An antibody that settles on a surface crowded with arginines has an awkward chemical problem to solve. Each arginine offers a positive charge, hydrogen-bond donors and a long, partly greasy stem, and all are comfortable in water until a binder displaces it. When acidic and hydrophobic residues lie among them, charge and shape have to be matched spot by spot. The site considered here, on the gammaproteobacterial protein PhoB, was just such a surface.

The PhoB sequence was: MGPTEFKMLHFFMTHQEGVYSREQLLNNVWGTNVYVEDRTVDVHIRRLRKALEDAGHDKLIQTVRGAGYRFSTKA

The starting antibody Fv was: VH: QVQLQESGAEVMKPGASVKISCKATGYNIKYTIIEWVKQRPGHGLEWIGEILPISGITYYNEKFKGKATFTADTSSNTAYMQLSSLTSEDSAVYYCARWHNSGLYWGQGTTLTVSS VL: DIELTQSPATLSVTPGDSVSLSCRASQSVSNYLHWYQQKSHESPRLLIKYASQLESGIPSRFSGSGSGTDFTLSINSVETEDFGMYFCQQYHDLDITFGGGTKLEIK

In silico complex, binder last:
């Protein structure tokens, strides 16, 4: 798990149950002063899910269809 | 001017492997995601997968796992896709594409013909 | 996987006609849907982003609408350069999918 995935996980764990769009994740993980394609969020979400799945936590990062991504232990 | 230039057409035998290149000019591939897409005659577009060169992250559509392997060489500004164990079903045009302004911009395509 | 169903498969029109092309998603993709044009022997070209945002350099006769599951690409007064294939693309899900395409051909 790389530095970006760690930063993303930290954001999710400190904002549990909130639903965040790709744009909101870009702003909170990469910052507002860096241009990054929104697809980049998806690439890192996939890597984070894989790392969590390998540790037995495959349901923590959820897609909320039409809205974004959420960290929840209440799955 | 930004361009993705793919390697030339290939004619291959079943069972062989091929490596398609995607050379970028006018921008640095290190910082952008490269998508790979298959188009068969009379079929639509099929997403094969993607690579983010700066971090080495790759992902493959389940249908192409074991078939396609992505690499990138940032010093030559070139992305690569290797296709292994070729069959006639692999005959297609293969595109690389980059994300820019939240959309895909495509190379010219590489025609692969696999024939016995 | 999210299926994108494009209709009609073929649209035969005369230059000057106005047309609408449909893309229906099997589940909501919000506005993460783009439209591409592919002319014969060419690679795809981005037309519309986020369902409705016209890409820079694309003629204003092209427009897009819709969100969720039902999307439309409209061409007001088709020109001869517009004939070719049109594909929708979604990336709401991590796996990218494309529609099967609509062929716009001269009548």
């Amino acid at each position: 798990m790389g530095p970006t995935e760690f930063k993303m996980l930290h954001f999710f764990m400190t904002h549990q149950e909130g639903v965040y769009s790709r744009e909101q994740l870009l702003n909170n993980v990469w910052g507002t002063n860096v241009y990054v394609e929104d697809r980049t969020v998806d690439v890192h979400i996939r890597r984070l899910r894989k790392a969590l799945e390998d540790a037995g936590h495959d349901k923590l990062i959820q897609t909320v269809r039409g809205a974004g991504y959420r960290f929840s232990t209440k799955a | 001017q930004v361009q993705l230039q793919e390697s030339g057409a290939e004619v291959m035998k079943p069972g062989a492997s091929v490596k398609i290149s995607c050379k970028a000019t006018g921008y640095n591939i290190k910082y952008t995601i490269i998508e790979w897409v298959k188009q068969r005659p009379g079929h639509g577009l099929e997403w094969i997968g993607e690579i983010l060169p700066i971090s080495g992250i790759t992902y493959y559509n389940e249908k192409f796992k074991g078939k396609a392997t992505f690499t990138a060489d940032t010093s030559s500004n070139t992305a690569y896709m290797q296709l292994s164990s070729l069959t006639s079903e692999d005959s297609a045009v293969y595109y690389c594409a980059r994300w820019h302004n939240s959309g895909l911009y495509w190379g010219q395509g590489t025609t692969l013909t696999v024939s016995s | 996987d999210i299926e994108l169903t494009q209709s009609p498969a073929t649209l035969s029109v005369t230059p000057g006609d106005s047309v609408s092309l449909s893309c229906r998603a099997s589940q909501s993709v919000s506005n993460y849907l783009h439209w591409y044009q592919q002319k014969s022997h060419e690679s795809p070209r981005l037309l519309i982003k986020y369902a409705s945002q016209l890409e820079s350099g694309i003629p204003s006769r092209f427009s897009g609408s819709g969100s969720g599951t039902d999307f439309t690409l409209s061409i007001n007064s088709v020109e001869t350069e517009d004939f070719g294939m049109y594909f929708c693309q979604q990336y709401h899900d991590l796996d990218i999918t494309f529609g099967g395409g609509t062929k716009l051909e001269i009548k």

Every structure here was a prediction, and it was computation, not experiment, that decided whether a mutant bound more tightly, less tightly or just as before. A script chose the substitutions, and each mutant was built from and compared with the working design, meaning the best one so far. Numbering runs sequentially along each chain and follows no antibody scheme. Antibody residues always carry VH or VL, and residues without either label belong to PhoB.

The first mutant was VL Tyr91Pro, in CDR-L3. The tyrosine had rested against Asp38 and hydrogen-bonded to it, while its backbone bonded to Arg22. The modelled interaction became much weaker, and the antibody could no longer be placed reliably on PhoB. Proline has neither the ring nor the hydroxyl, and it restricts the backbone, so it may have disturbed the loop as well as abandoning Asp38.

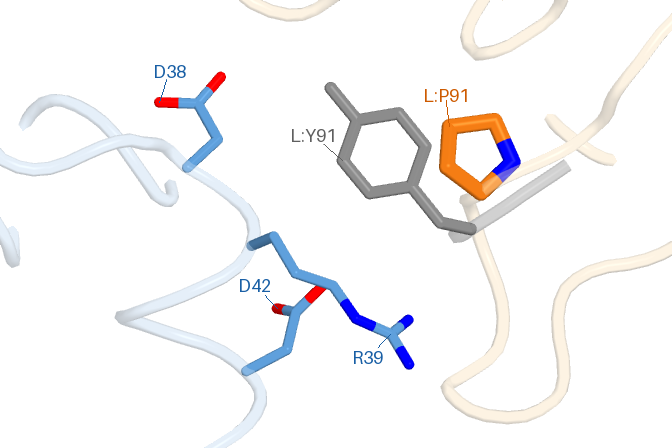
VL Tyr91Pro beside PhoB Asp38, Arg39 and Asp42, with the old side chain gray, the new one orange and the target's residues blue, as in all the close-ups. Only one of the repeated predictions is pictured each time, with dashes for its possible hydrogen bonds; the description keeps to bonds found in a majority of the models.

VH Ser55Lys came together with VL Tyr50Gly. The serine, in CDR-H2, had only grazed Arg47, while the tyrosine, in CDR-L2, hydrogen-bonded to Asp38. This pair weakened the modelled interaction. The lysine just brushed Pro3, and the glycine made no lasting contact. Elsewhere VH Glu50 slipped off Val43, and the backbone of VL Asp93 gained a bond to Arg39. Losing a partner for Asp38 was a plausible cost, as was bringing a positive charge near arginines, but the two could not be separated.

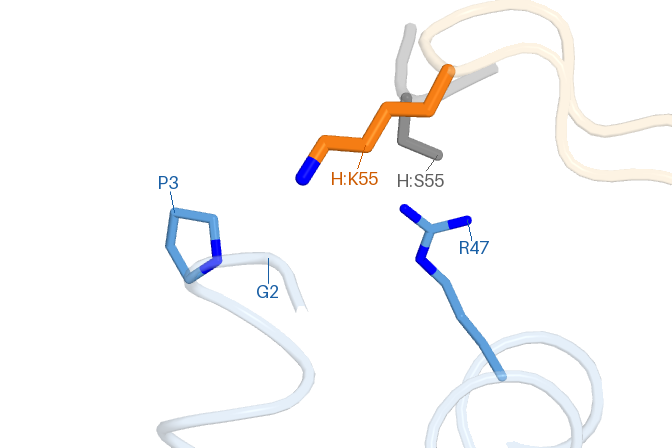
VH Ser55Lys with PhoB Gly2, Pro3 and Arg47.

Another mutant combined VL Tyr32Lys with VL Tyr91Asp. The first of these tyrosines, in CDR-L1, had lain against Arg22, and the second against Asp38. The modelled interaction weakened sharply, leaving no trustworthy arrangement of the complex. Each substitution put a charge near a like charge on PhoB and removed an aromatic ring, so either could have been responsible.

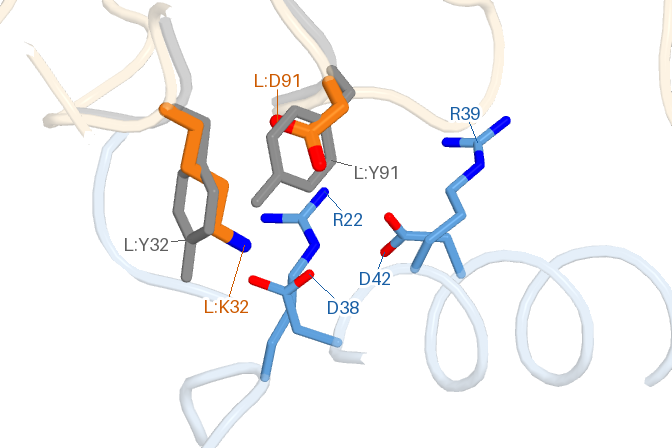
VL Tyr91Asp and VL Tyr32Lys laid onto the earlier design's pose, with PhoB Arg22, Asp38, Arg39 and Asp42.

VH Ser55Tyr and VL Tyr91Arg replaced the serine at the fringe of Arg47 and the tyrosine bonded to Asp38. The result was a far weaker modelled interaction with no dependable pose. Arginine might have paired with Asp38, but Arg22 and Arg39 were also nearby, and a flexible chain is a poor copy of a flat ring. The added bulk at VH 55 may have contributed too.

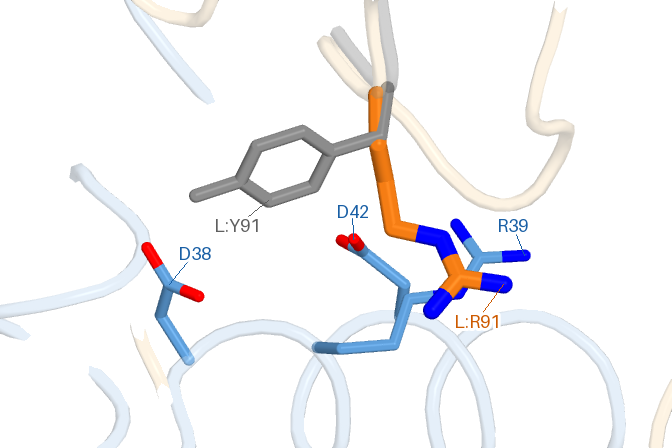
VL Tyr91Arg laid onto the earlier design's pose, with PhoB Asp38, Arg39 and Asp42.

In CDR-H3, VH Ser102Asp changed a residue whose backbone hydrogen-bonded to Glu37. The modelled interaction lost a great deal of strength, and the position of the antibody became uncertain. The likely trouble was a new carboxylate beside Glu37 and Asp38. However rich in arginine the site was overall, this corner was acidic.

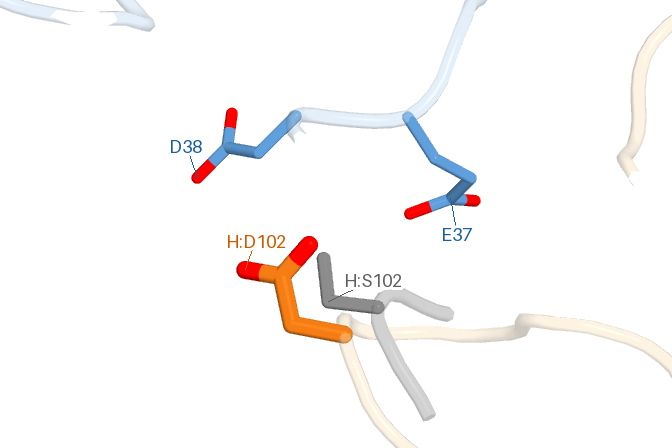
VH Ser102Asp with PhoB Glu37 and Asp38.

VL Tyr32Phe was paired with VL Ile96Asp, altering the ring against Arg22 and a CDR-L3 side chain that leaned on Arg39. Together they made the modelled interaction much weaker, and no clear complex emerged. Phenylalanine removed only a hydroxyl, whereas aspartate traded a hydrophobic contact for a charge near an arginine already paired with VH Glu35 and VH Glu50. Crowding of acids was a reasonable suspect, though the hydroxyl could not be excused.

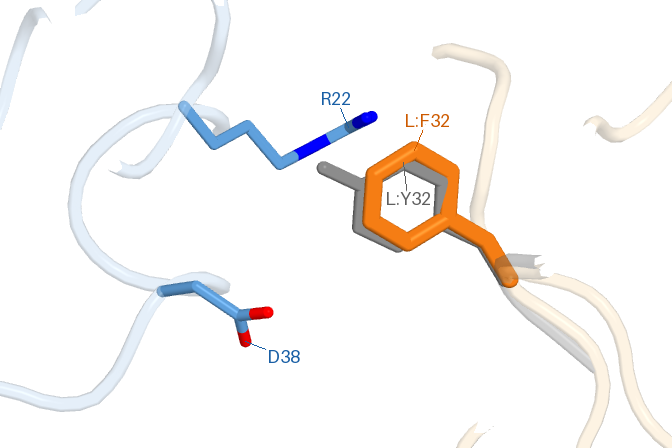
VL Tyr32Phe laid onto the earlier design's pose, with PhoB Arg22 and Asp38.

VL Tyr32His changed the ring beside Arg22 on its own. Again the modelled interaction was far weaker, with no settled pose. Tyrosine offers a broad, electron-rich face that suits an arginine, and the smaller, more polar histidine probably could not reproduce it.

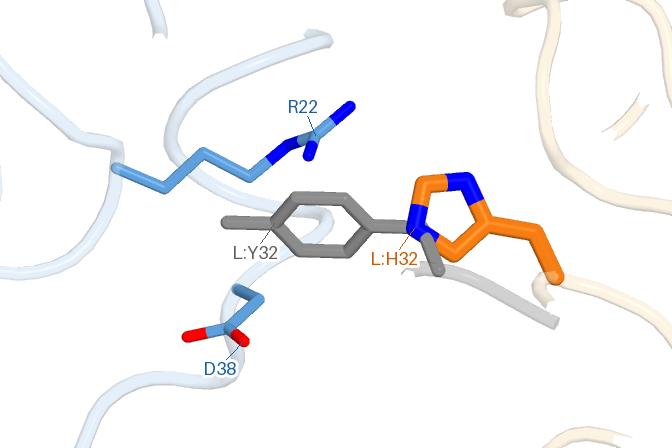
VL Tyr32His with PhoB Arg22 and Asp38.

Nearby in CDR-L1, VL Ser30Leu replaced a small residue that sat against Gly66. A large drop in the strength of the modelled interaction followed, and the docking became unreliable. Glycine lets a partner come right up to the target's backbone, so there may simply have been no room for leucine.

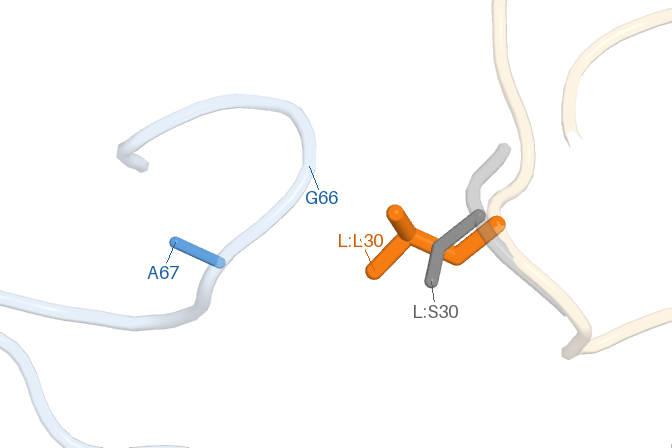
VL Ser30Leu with PhoB Gly66 and Ala67.

VH Ile33Trp altered a CDR-H1 residue nestled among Arg39, Thr40 and Val43, on a PhoB helix. The modelled interaction became far weaker and yielded no convincing complex. The isoleucine appeared to fit this patch closely, and a much larger indole probably held the surfaces apart.

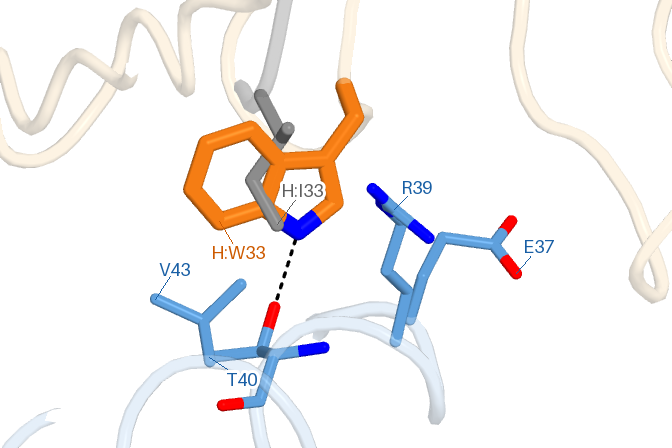
VH Ile33Trp with PhoB Glu37, Arg39, Thr40 and Val43.

VH Ile33Leu, at the same helical patch, was combined with VL Tyr50Thr, at the tyrosine bonded to Asp38. Here too the modelled interaction weakened greatly, and the pose was left in doubt. Leucine has the volume of isoleucine but branches differently, and threonine was probably too short to reach Asp38. The loss could not be assigned to either alone.

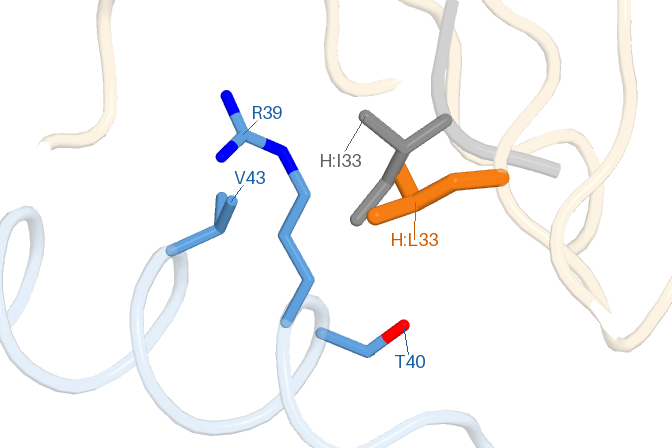
VH Ile33Leu with PhoB Arg39, Thr40 and Val43.

VL Asn31Ser and VL Asp93Gly changed an asparagine with no persistent hold on PhoB and an aspartate that formed a salt bridge with Arg65. The pair gave a much weaker modelled interaction and no reliable placement. Glycine gave up the charge and may have loosened CDR-L3, which made it the likelier cause, although the asparagine could have been supporting its own loop.

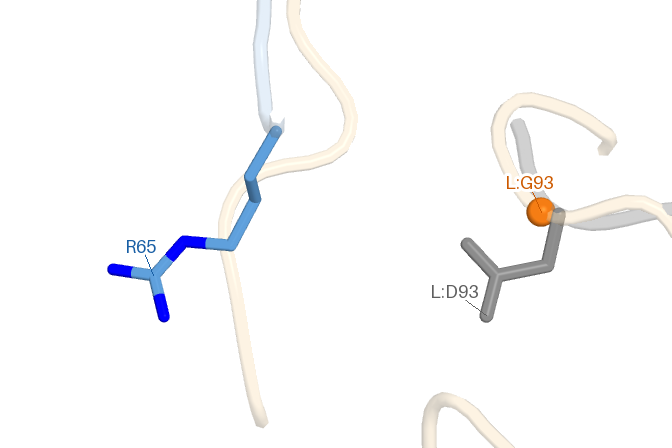
VL Asp93Gly with PhoB Arg65.

VL Tyr91Met returned to the tyrosine that touched and hydrogen-bonded to Asp38. The modelled interaction fell off steeply, with no well-defined complex. Methionine is sizeable and puts no special strain on the backbone, so this suggested that hydrophobic bulk was not enough without the ring or its hydroxyl.

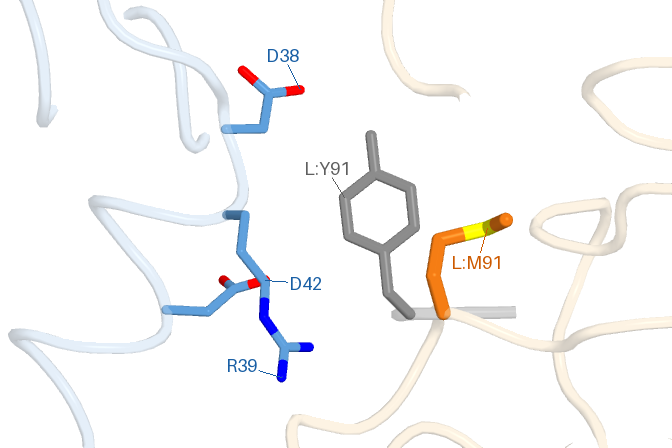
VL Tyr91Met with PhoB Asp38, Arg39 and Asp42.

VL Asp93Gly appeared again, now with VL Asp95Tyr. These aspartates had formed salt bridges with Arg65 and Arg46, respectively. Without them the modelled interaction was far weaker, and the antibody found no definite position. CDR-L3 had presumably depended on this charge pairing, though the share of each aspartate remained unknown.

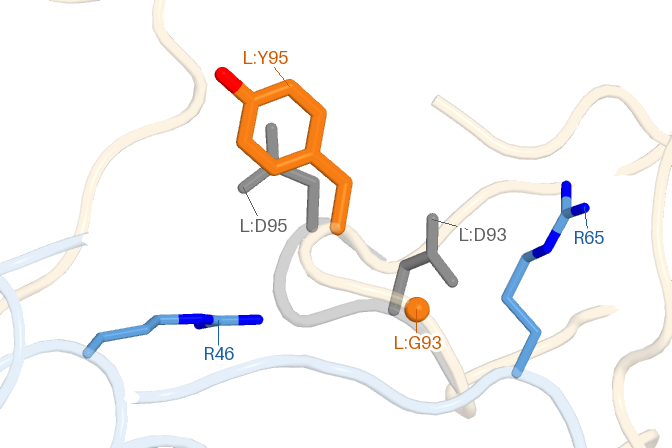
VL Asp93Gly and VL Asp95Tyr with PhoB Arg46 and Arg65.

VL Tyr91His put a different ring in place of the tyrosine against Asp38. It left the modelled interaction much weaker and the pose unresolved. Histidine is aromatic and can donate a hydrogen bond, but its reach is shorter. Taken with the other replacements here, it suggested that the site needed tyrosine's particular combination of length, flat surface and hydroxyl.

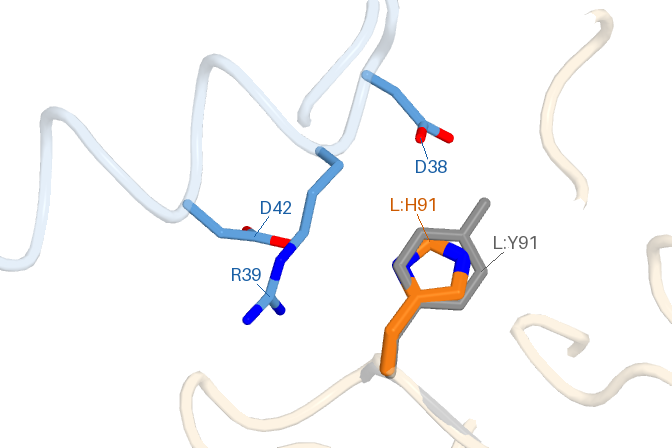
VL Tyr91His with PhoB Asp38, Arg39 and Asp42.

VH Ser102Asn was made together with VL Ser28Glu. The VH serine had bonded to Glu37 through its backbone, while the VL serine, in CDR-L1, lay against Arg65 and made a backbone bond to it. The modelled interaction got stronger, and this mutant became the working design. Both backbone bonds survived. The asparagine also settled against Asp38 and hydrogen-bonded to that residue's backbone, the glutamate touched Gly66 as well as Arg65, and the backbone of VL Asp93 gained a bond to Arg39.

Asparagine is nearly the same shape as the aspartate tried earlier, but its neutral amide can donate hydrogen bonds, which probably suited the acidic corner. The glutamate may have benefited from the positive charge of Arg65, though no salt bridge appeared. Neither substitution was tested alone, so the credit belonged to the pair.

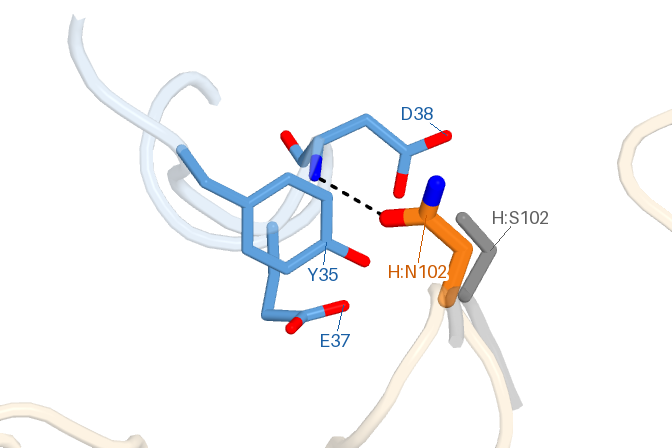
VH Ser102Asn with PhoB Tyr35, Glu37 and Asp38.

On that background came VH Tyr59Asp, in CDR-H2. In the working design, this tyrosine lay against Val43 and Arg46 and hydrogen-bonded to the backbone of Arg47. The modelled interaction strengthened, and the substitution was carried forward. The aspartate gave up Val43 and Arg47 but stayed against Arg46, now forming a salt bridge with it. The backbones of VH Ser55 and VH Gly56 gained bonds to Arg47, and VH Ile57 reached His44, while VL Tyr91 lost its backbone bond to Arg22. A shorter, oppositely charged side chain seemed both to satisfy Arg46 and to let the loop lie closer to the helix.

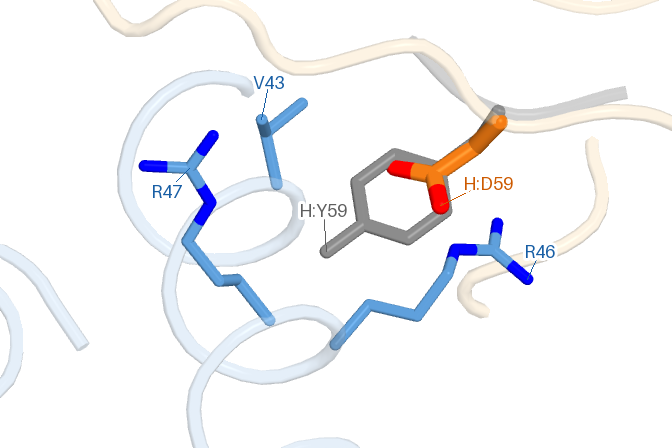
VH Tyr59Asp with PhoB Val43, Arg46 and Arg47.

VL Tyr50Pro then replaced the CDR-L2 tyrosine that hydrogen-bonded to Asp38. The modelled interaction got weaker, and the working design stayed as it was. Proline made no consistent contact, and VL Tyr91 also lost its hold on Asp38. VH Asn102 gained a hydrogen bond to that aspartate, evidently without making up the difference. The two tyrosines may have worked as a unit, one helping to position the other.

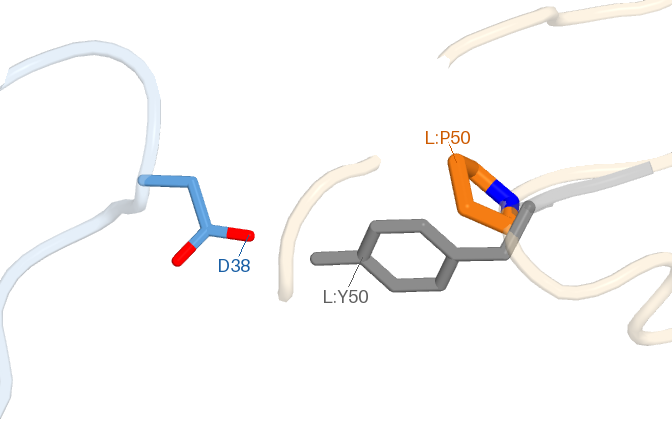
VL Tyr50Pro with PhoB Asp38.

VL His92Asp changed a CDR-L3 residue that lay against Arg65, hydrogen-bonded to it and to the backbone of Gly66, and used its own backbone to bond to Arg22. The modelled interaction was about as strong as before, so the substitution was not kept. The aspartate made salt bridges and backbone bonds with both Arg22 and Arg65, and VL Tyr91 recovered its backbone bond to Arg22. However, the bond to Gly66 went, VL Gln27 let go of Arg65, and VH Gly56 lost its bond to Arg47. The new charge pairs apparently did no more than repay the contacts they displaced.

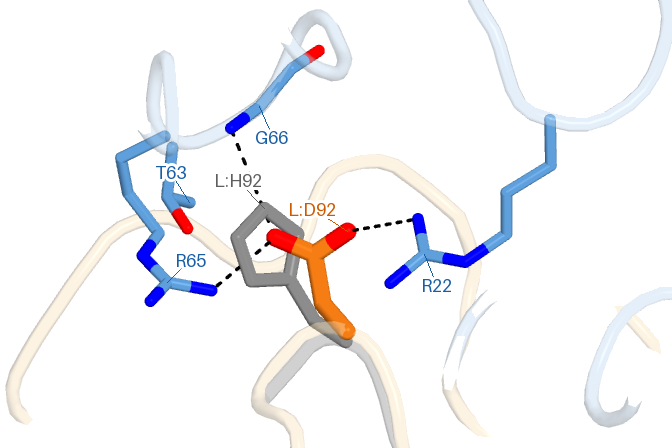
VL His92Asp with PhoB Arg22, Thr63, Arg65 and Gly66.

The best design overall therefore carried VH Tyr59Asp, VH Ser102Asn and VL Ser28Glu. Its modelled interaction was far stronger than that of the starting antibody, and its interface was predicted with confidence.

Its sequence was: VH: QVQLQESGAEVMKPGASVKISCKATGYNIKYTIIEWVKQRPGHGLEWIGEILPISGITDYNEKFKGKATFTADTSSNTAYMQLSSLTSEDSAVYYCARWHNNGLYWGQGTTLTVSS VL: DIELTQSPATLSVTPGDSVSLSCRASQEVSNYLHWYQQKSHESPRLLIKYASQLESGIPSRFSGSGSGTDFTLSINSVETEDFGMYFCQQYHDLDITFGGGTKLEIK

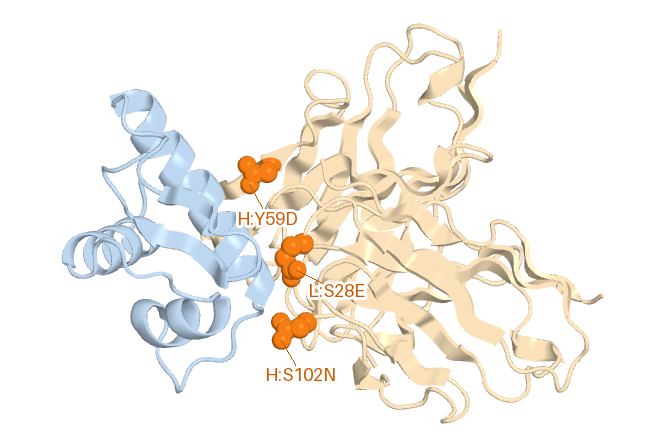
The whole final complex, with PhoB pale blue, the antibody pale orange and the side chains that differ from the start shown as orange spheres.

For this site, the predictions favored acids placed at particular arginines: VH Glu35 and VH Glu50 at Arg39, VH Asp59 and VL Asp95 at Arg46, and VL Asp93 at Arg65. They favored neutral hydrogen-bonding residues around Glu37 and Asp38, namely VL Tyr50, VL Tyr91 and VH Asn102, the last of which arrived together with VL Glu28 beside Arg65. Shape mattered too, with a tyrosine at VL 32 against Arg22, a compact isoleucine at VH 33 against the helix, and a small residue at VL 30 beside Gly66. VH Trp99, VH Ile57 and VL Leu94 supplied further close contact but were never varied.

The predictions argued against replacing those tyrosines, adding bulk at the close-fitting positions, stripping the acids from CDR-L3, or putting a negative charge beside Glu37 and Asp38. Nor did every extra salt bridge help. An acid improved predicted binding at VH 59, where the surrounding loop gained contacts with it, and brought no net benefit at VL 92, where it displaced an existing network.